# Design review: a helical minibinder against a Mesorhizobium DUF982 protein

## The starting design and how it sat

The starting design was a 94-residue minibinder, and its target was a DUF982 domain-containing protein from Mesorhizobium, possibly a single domain of it. All structures and binding effects described here were computed, and none should be taken as an experimental result.

Target sequence: MAKTPEVAPPILAETSPDRSVNCEVALETAFAALVATSIAQGWTPEETAETLHKLALEHLEQLKVTTA

Starting design: SRRRRLRRALRRYRRLAAGLAEEGAFAGGEEAREAFERLRAEFLAHIAAILDEDDDDAELRIFIKALVAQHQPESLESFEELIDRLEAAIDELD

The two are predicted to dock like this:
């Protein structure tokens, strides 16, 4: 099995106005690998991106319910 | 494309370096150094990952890897200089 790329820990403080770009770079290579795996299995790039977007929104909504 | 993805990474790391410089204005020297070393390590790994995902663009891979090897940054200033050089190199290959 191919190894999943690791996600780097944060470098900036949680309060930093640039914390979001810190998260973007930390997640990017793992995200790219997941997309590539999906396409290799036969899913289209567009449906892969749309589905990942949907899954991320659903996860975020779940967090609002469980952490409030 | 790989070039577009690489340019996006460079833009993001420039912003991340700026954010770290802002935090470093109040941080102790050892914490600032450690944070920079993490930034540098993660940047280099990220660029390598983008370049190694596909062998189609060997010219880009070889040129960018050589530039990175020759210009190891030791400070946030030299890190920003490296990003400037990498952006220019990508533009020259277009």
């Amino acid at each position: 099995m191919a190894k999943t790329p690791e996600v780097a820990p944060p470098i900036l403080a949680e309060t930093s106005p640039d914390r979001s770009v810190n998260c973007e770079v930390a997640l990017e290579t793992a995200f790219a690998a997941l997309v590539a795996t999906s396409i290799a299995q036969g899913w289209t790039p567009e449906e892969t991106a749309e589905t990942l977007h949907k899954l991320a929104l659903e996860h975020l909504e779940q967090l609002k319910v469980t952490t409030a | 494309s790989r070039r577009r993805r690489l340019r996006r990474a460079l833009r993001r790391y420039r912003r991340l370096a700026a954010g770290l410089a802002e935090e470093g204005a109040f941080a102790g020297g050892e914490e600032a150094r450690e944070a920079f070393e993490r930034l540098r390590a993660e940047f280099l790994a990220h660029i390598a990952a983008i370049l190694d995902e596909d062998d189609d663009d060997a010219e880009l891979r070889i040129f960018i890897k050589a530039l990175v090897a020759q210009h190891q940054p030791e400070s946030l200033e030299s890190f920003e200089e490296l990003i400037d050089r990498l952006e220019a190199a990508i533009d020259e290959l277009d």

The binder laid two helices against a target helix and the N-terminal loop leading into it. On helix 1, the binder's R5, R12 and R15 formed salt bridges with the target's E28, E24 and D18, respectively. The binder's R12, Y13 and R15 covered the patch made by the target's V21 and V25. Farther along, its L16 lay against the target's L12 and N22, while its L20 and E23 met the target's loop between I11 and A13.

On helix 2, the binder's R38 and L39 rested against the target's I11, and its E42 against the target's A8. The binder's H46 sat among the target's V25, E28 and T29, hydrogen bonding to E28 and the backbone of V25.

## The charged rim and the loop contacts

Trial 1 made the substitution R5K in binder helix 1, where the arginine had lain against the target's E28 and formed a salt bridge with it. In a word, the prediction for R5K was worse, and by a wide margin. The variant could not be placed on the target with confidence. Lysine keeps the charge, so the arginine's longer reach and ability to donate hydrogen bonds from several nitrogens may have mattered.

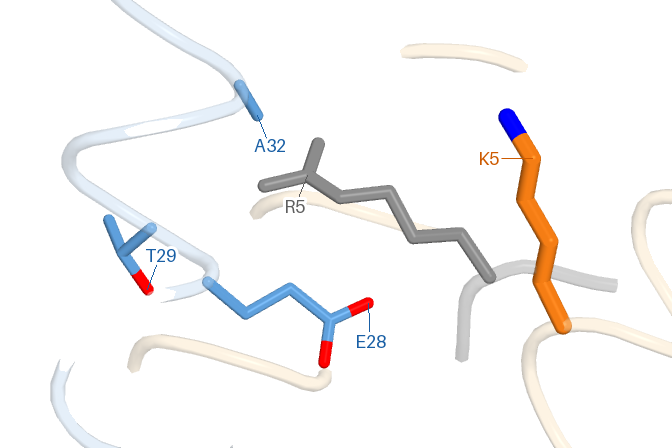
R5K is shown with the target's E28, T29 and A32, with the old side chain in gray, the new one in orange and target residues in blue. Each close-up shows one of several predicted models, with close polar atoms joined by dashes; a bond that most other predictions lack is treated as absent in the text.

Trial 2 combined R15M/E42K. The binder's R15 had paired with the target's D18 and touched V21, while its E42 had rested on the target's A8. Predicted engagement of the target waned sharply, and no reliable binding arrangement emerged. Methionine cannot form a salt bridge, and lysine reversed the charge at position 42. Either could have been responsible.

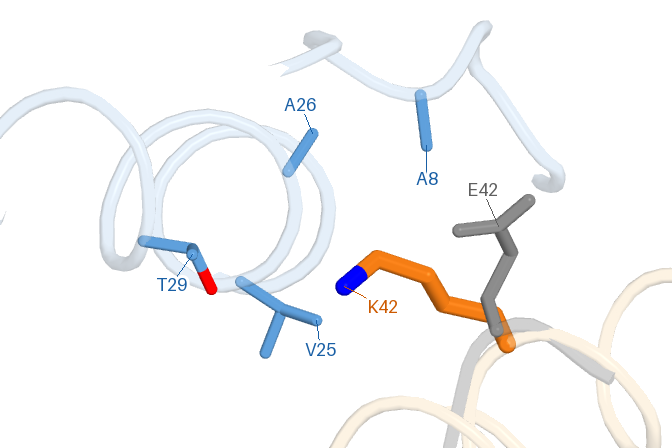
E42K is shown with the target's A8, V25, A26 and T29.

Trial 3 introduced L16R/R38E. The binder's L16 had contacted the target's L12 and N22, and its R38 had lain along the target's I11. This variant was predicted to be a much weaker binder than the running best, and its position on the target was uncertain. A charge in the leucine's largely nonpolar surroundings was a plausible cost, as was a shorter, acidic side chain beside the target's I11, but the two effects could not be separated.

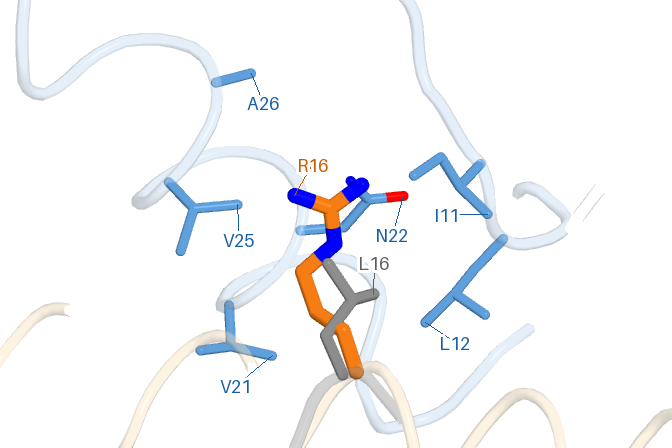
L16R is shown with the target's I11, L12, V21, N22, V25 and A26, with the variant laid onto the earlier design's pose.

Trial 4 tested E42W alone, replacing the binder glutamate that touched the target's A8. The computed verdict on E42W was much worse, with no dependable model of the complex. The rigid indole may have crowded the target's loop. Since the lysine variant had also lacked this glutamate, the loss of its negative charge was another possible explanation.

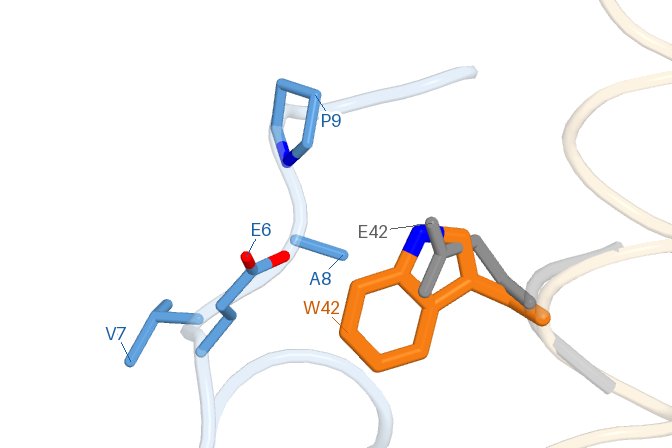
E42W is shown with the target's E6, V7, A8 and P9.

Trial 5 paired E23D/R40K. The binder's E23 had touched the target's L12 and A13 and hydrogen bonded to the backbone of A13, whereas its R40 had made no consistent contact. Modelled engagement of the target declined, and the variant found no well-defined placement. Aspartate is one methylene shorter than glutamate and may have fallen short of the backbone, although an indirect effect of R40K remained possible.

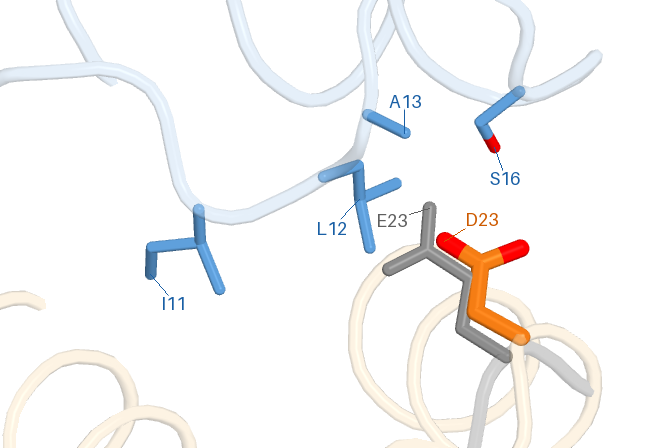
E23D is shown with the target's I11, L12, A13 and S16.

## Helix 2 on either side of the histidine

Trial 6 made A45R, next to the binder's H46, at an alanine with no lasting contact with the target. The variant was predicted to bind more strongly than the running best, and A45R was carried forward. The arginine made no lasting contact in this model either, so the contacts did not explain the gain. A broader attraction to the acidic target was one possibility.

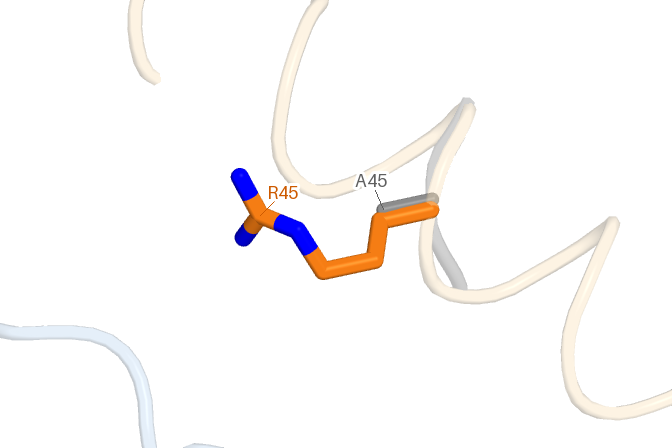
A45R is shown on the binder, with no target residue close enough to be drawn.

Trial 7 placed an arginine one turn farther along with A49R, where the binder's alanine had only grazed the target's T29. Put briefly, A49R was predicted to be far worse. The model gave no trustworthy pose. This position faced the target more closely than position 45 did, and it may have been a poor setting for a long, charged side chain.

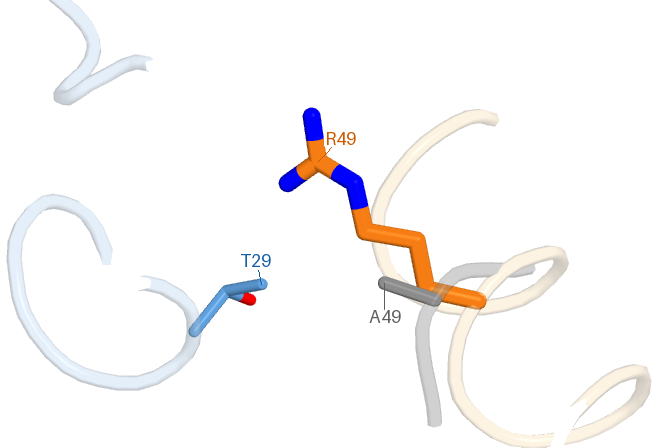
A49R is shown with the target's T29.

## Helix 1 across the valine patch

Trial 8 tested R15S. In the running best, the binder's R15 lay against the target's V21, though its earlier salt bridge with D18 was not evident. Predicted engagement fell steeply. The serine still touched the target's V21, and the binder's E23 regained side-chain contact with the target's A13, so the contacts alone did not account for the drop. Losing a positive charge near the target's D18 was a reasonable explanation that also fitted the methionine variant.

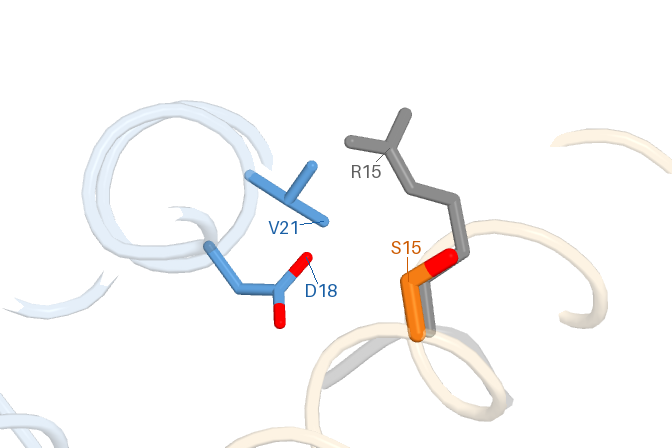
R15S is shown with the target's D18 and V21.

Trial 9 combined Y13L/G19Y. The binder's Y13 had covered the target's V25, and its G19 had just brushed the target's L12 and D18. The variant was expected to be a far weaker binder than the running best, and it could not be positioned reliably. Leucine may have covered the valine less well than the aromatic ring, or the new tyrosine may have needed more room than the glycine site offered.

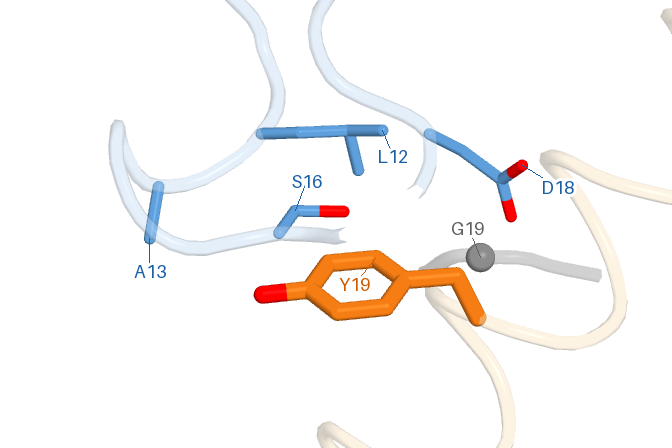
G19Y is shown with the target's L12, A13, S16 and D18.

Trial 10 introduced R15P/E23D. The binder's R15 had touched the target's V21, while its E23 had touched the target's L12 and hydrogen bonded to the backbone of A13. The short verdict from the model was much worse, with no settled arrangement of the two chains. Proline removed the charge, as the other replacements at position 15 had, and probably disturbed helix 1 as well. E23D had again come with another substitution, so its own cost stayed unknown.

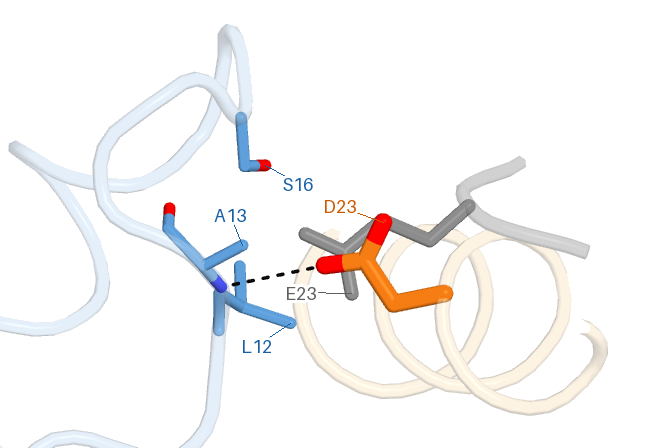
E23D is shown with the target's L12, A13 and S16.

Trial 11 made A9V at a helix 1 alanine that had no regular contact with the target. Computed engagement persisted essentially unchanged, and the substitution was not kept. The valine reached the target's E28, while the binder's H46 exchanged its packing against the target's T29 for a hydrogen bond to it. A small nonpolar contact with an acidic residue apparently offered little.

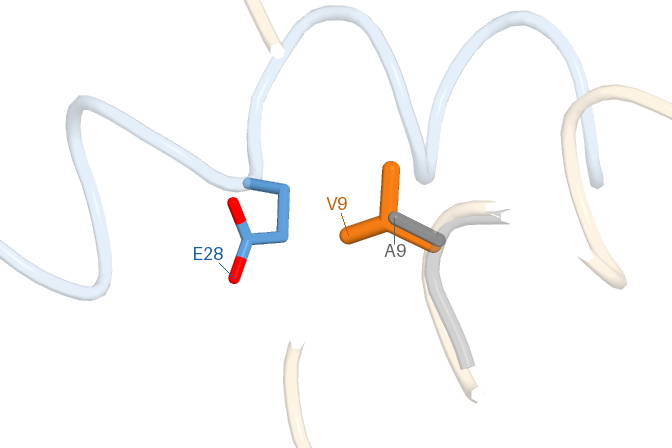
A9V is shown with the target's E28.

Trial 12 tested L16M at the binder leucine lying against the target's L12 and N22. The variant was about the same as the running best in predicted binding, so leucine stayed. Methionine kept those contacts and also reached the target's I11, V21 and V25. Elsewhere, the binder's E23 touched the target's A13, its E22 no longer sat close to the like-charged target D18, and its L20 lost contact with the target's I11. The wider reach may have been offset by that loss or by the cost of ordering a flexible side chain.

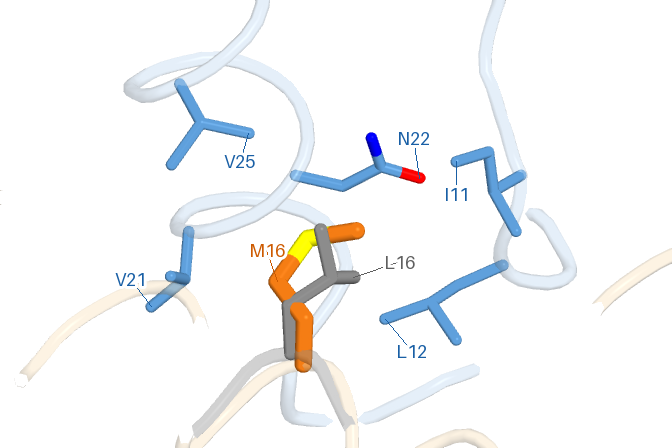
L16M is shown with the target's I11, L12, V21, N22 and V25.

Trial 13 made Y13K, replacing the binder tyrosine over the target's V25. Summed up, the prediction for Y13K was far worse, and the complex could not be modelled with confidence. Lysine offered a narrow, charged side chain in place of a broad ring. Together with the less clear-cut leucine variant, this suggested that the tyrosine's size and flat surface mattered.

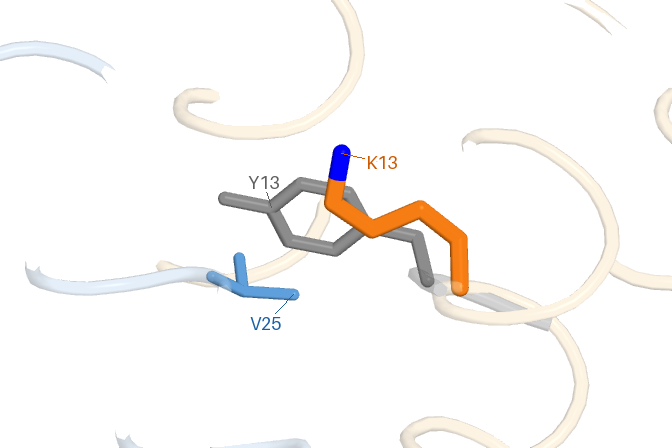
Y13K is shown with the target's V25.

## Helix 2 and the target's N-terminal loop

Trial 14 tested A49I, where the binder's alanine had made only glancing contact with the target's T29. Predicted engagement of the target intensified, and A49I joined A45R in the running best. The isoleucine packed against both T29 and P5 of the target, linking its helix and its loop. A branched, nonpolar side chain probably suited the threonine methyl group and proline ring, filling space that alanine left open without the charge or length of arginine.

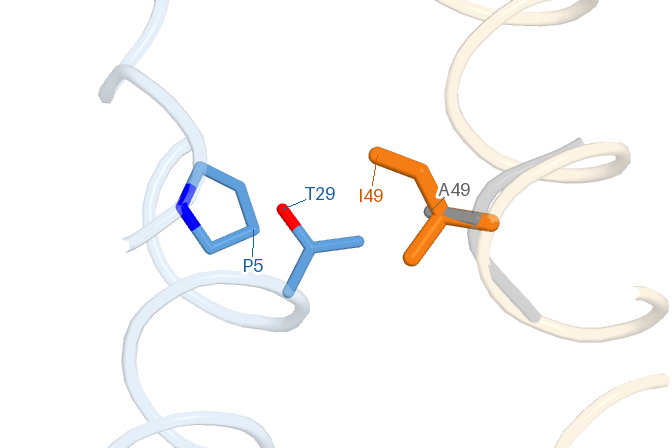
A49I is shown with the target's P5 and T29.

Trial 15 made A35D at a helix 2 alanine that lightly touched the target's I11. The variant was essentially no different from the running best in modelled binding and was not retained. The aspartate's contact with that isoleucine was just as faint, suggesting that the position was exposed enough to tolerate a charge.

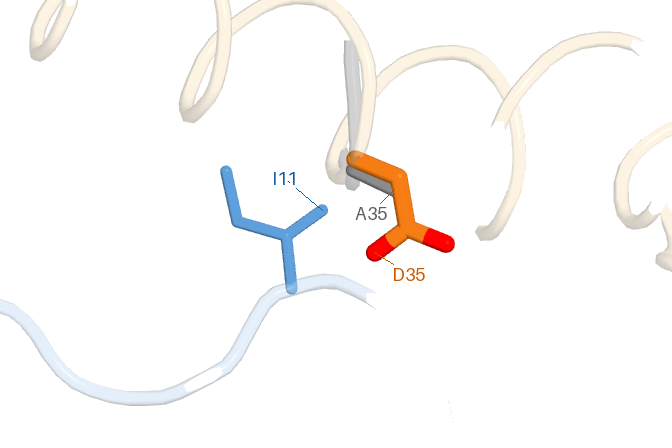
A35D is shown with the target's I11.

Trial 16 combined G24I/A35L. The binder's G24, on helix 1, had made no persistent contact, and its A35 had skimmed the target's I11. In a word, the prediction was better, and both substitutions were kept. The new I24 still had no steady contact and L35 remained at the fringe of the target's I11, but the binder's R38 regained the packing on I11 seen in the starting design. Replacing glycine may have steadied helix 1, or leucine may have helped position R38. Neither substitution was tested alone, so the credit belonged to the pair.

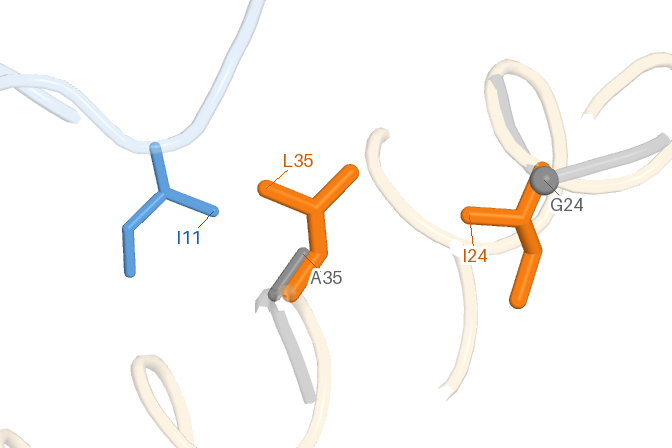
A35L and G24I are shown with the target's I11.

## The final complex

The best design overall carried G24I/A35L/A45R/A49I. It was predicted to bind far better than the starting design, and its interface was modelled with confidence.

Final design: SRRRRLRRALRRYRRLAAGLAEEIAFAGGEEARELFERLRAEFLRHIAIILDEDDDDAELRIFIKALVAQHQPESLESFEELIDRLEAAIDELD

The original interface residues all remained in contact, joined by the binder's I49. In this model, the binder's R45 hydrogen bonded to the backbone of the target's E6, and its R38 to the backbone of the target's P10. The R45 bond offered a possible reason for the earlier gain, although it had not appeared in that trial.

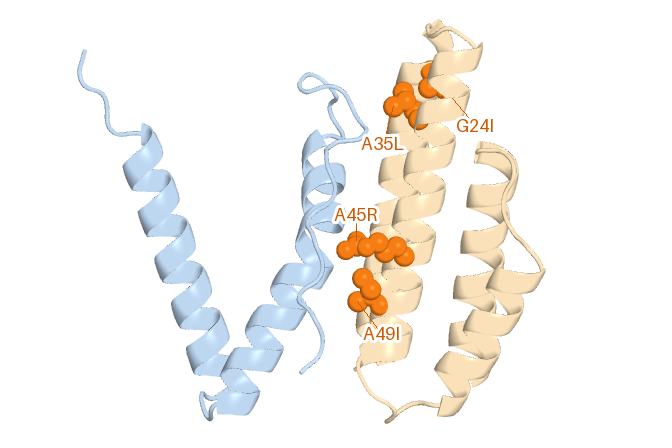
The whole final complex is shown with the target in pale blue, the binder in pale orange and the side chains that differ from the start as orange spheres.

## What this target wants from a binder

The predictions favored arginines on binder helix 1 facing the target's E28, E24 and D18. The evidence was clearest at binder positions 5 and 15, while R12 was never varied. Over the target's I11, L12, V21 and V25, they favored a largely nonpolar surface, with tyrosine at binder position 13 and leucine or methionine at 16. The binder's L20, L39 and H46 also carried the modelled interface but went untested.

Along the target's loop, the predictions favored keeping the binder's E42 and, less certainly, its E23 and R38. Predicted gains came from the edges: isoleucine at binder position 49 between the target's P5 and T29, arginine at 45, and the I24/L35 pair.

The changes they argued against were lysine at binder position 5 or 13, loss of the arginine at 15, tryptophan at 42 and arginine at 49. Arginine at 16 and tyrosine at 19 were also suspect, though each was tried only alongside another substitution. Extra contacts alone, as with A9V and L16M, did not improve predicted binding.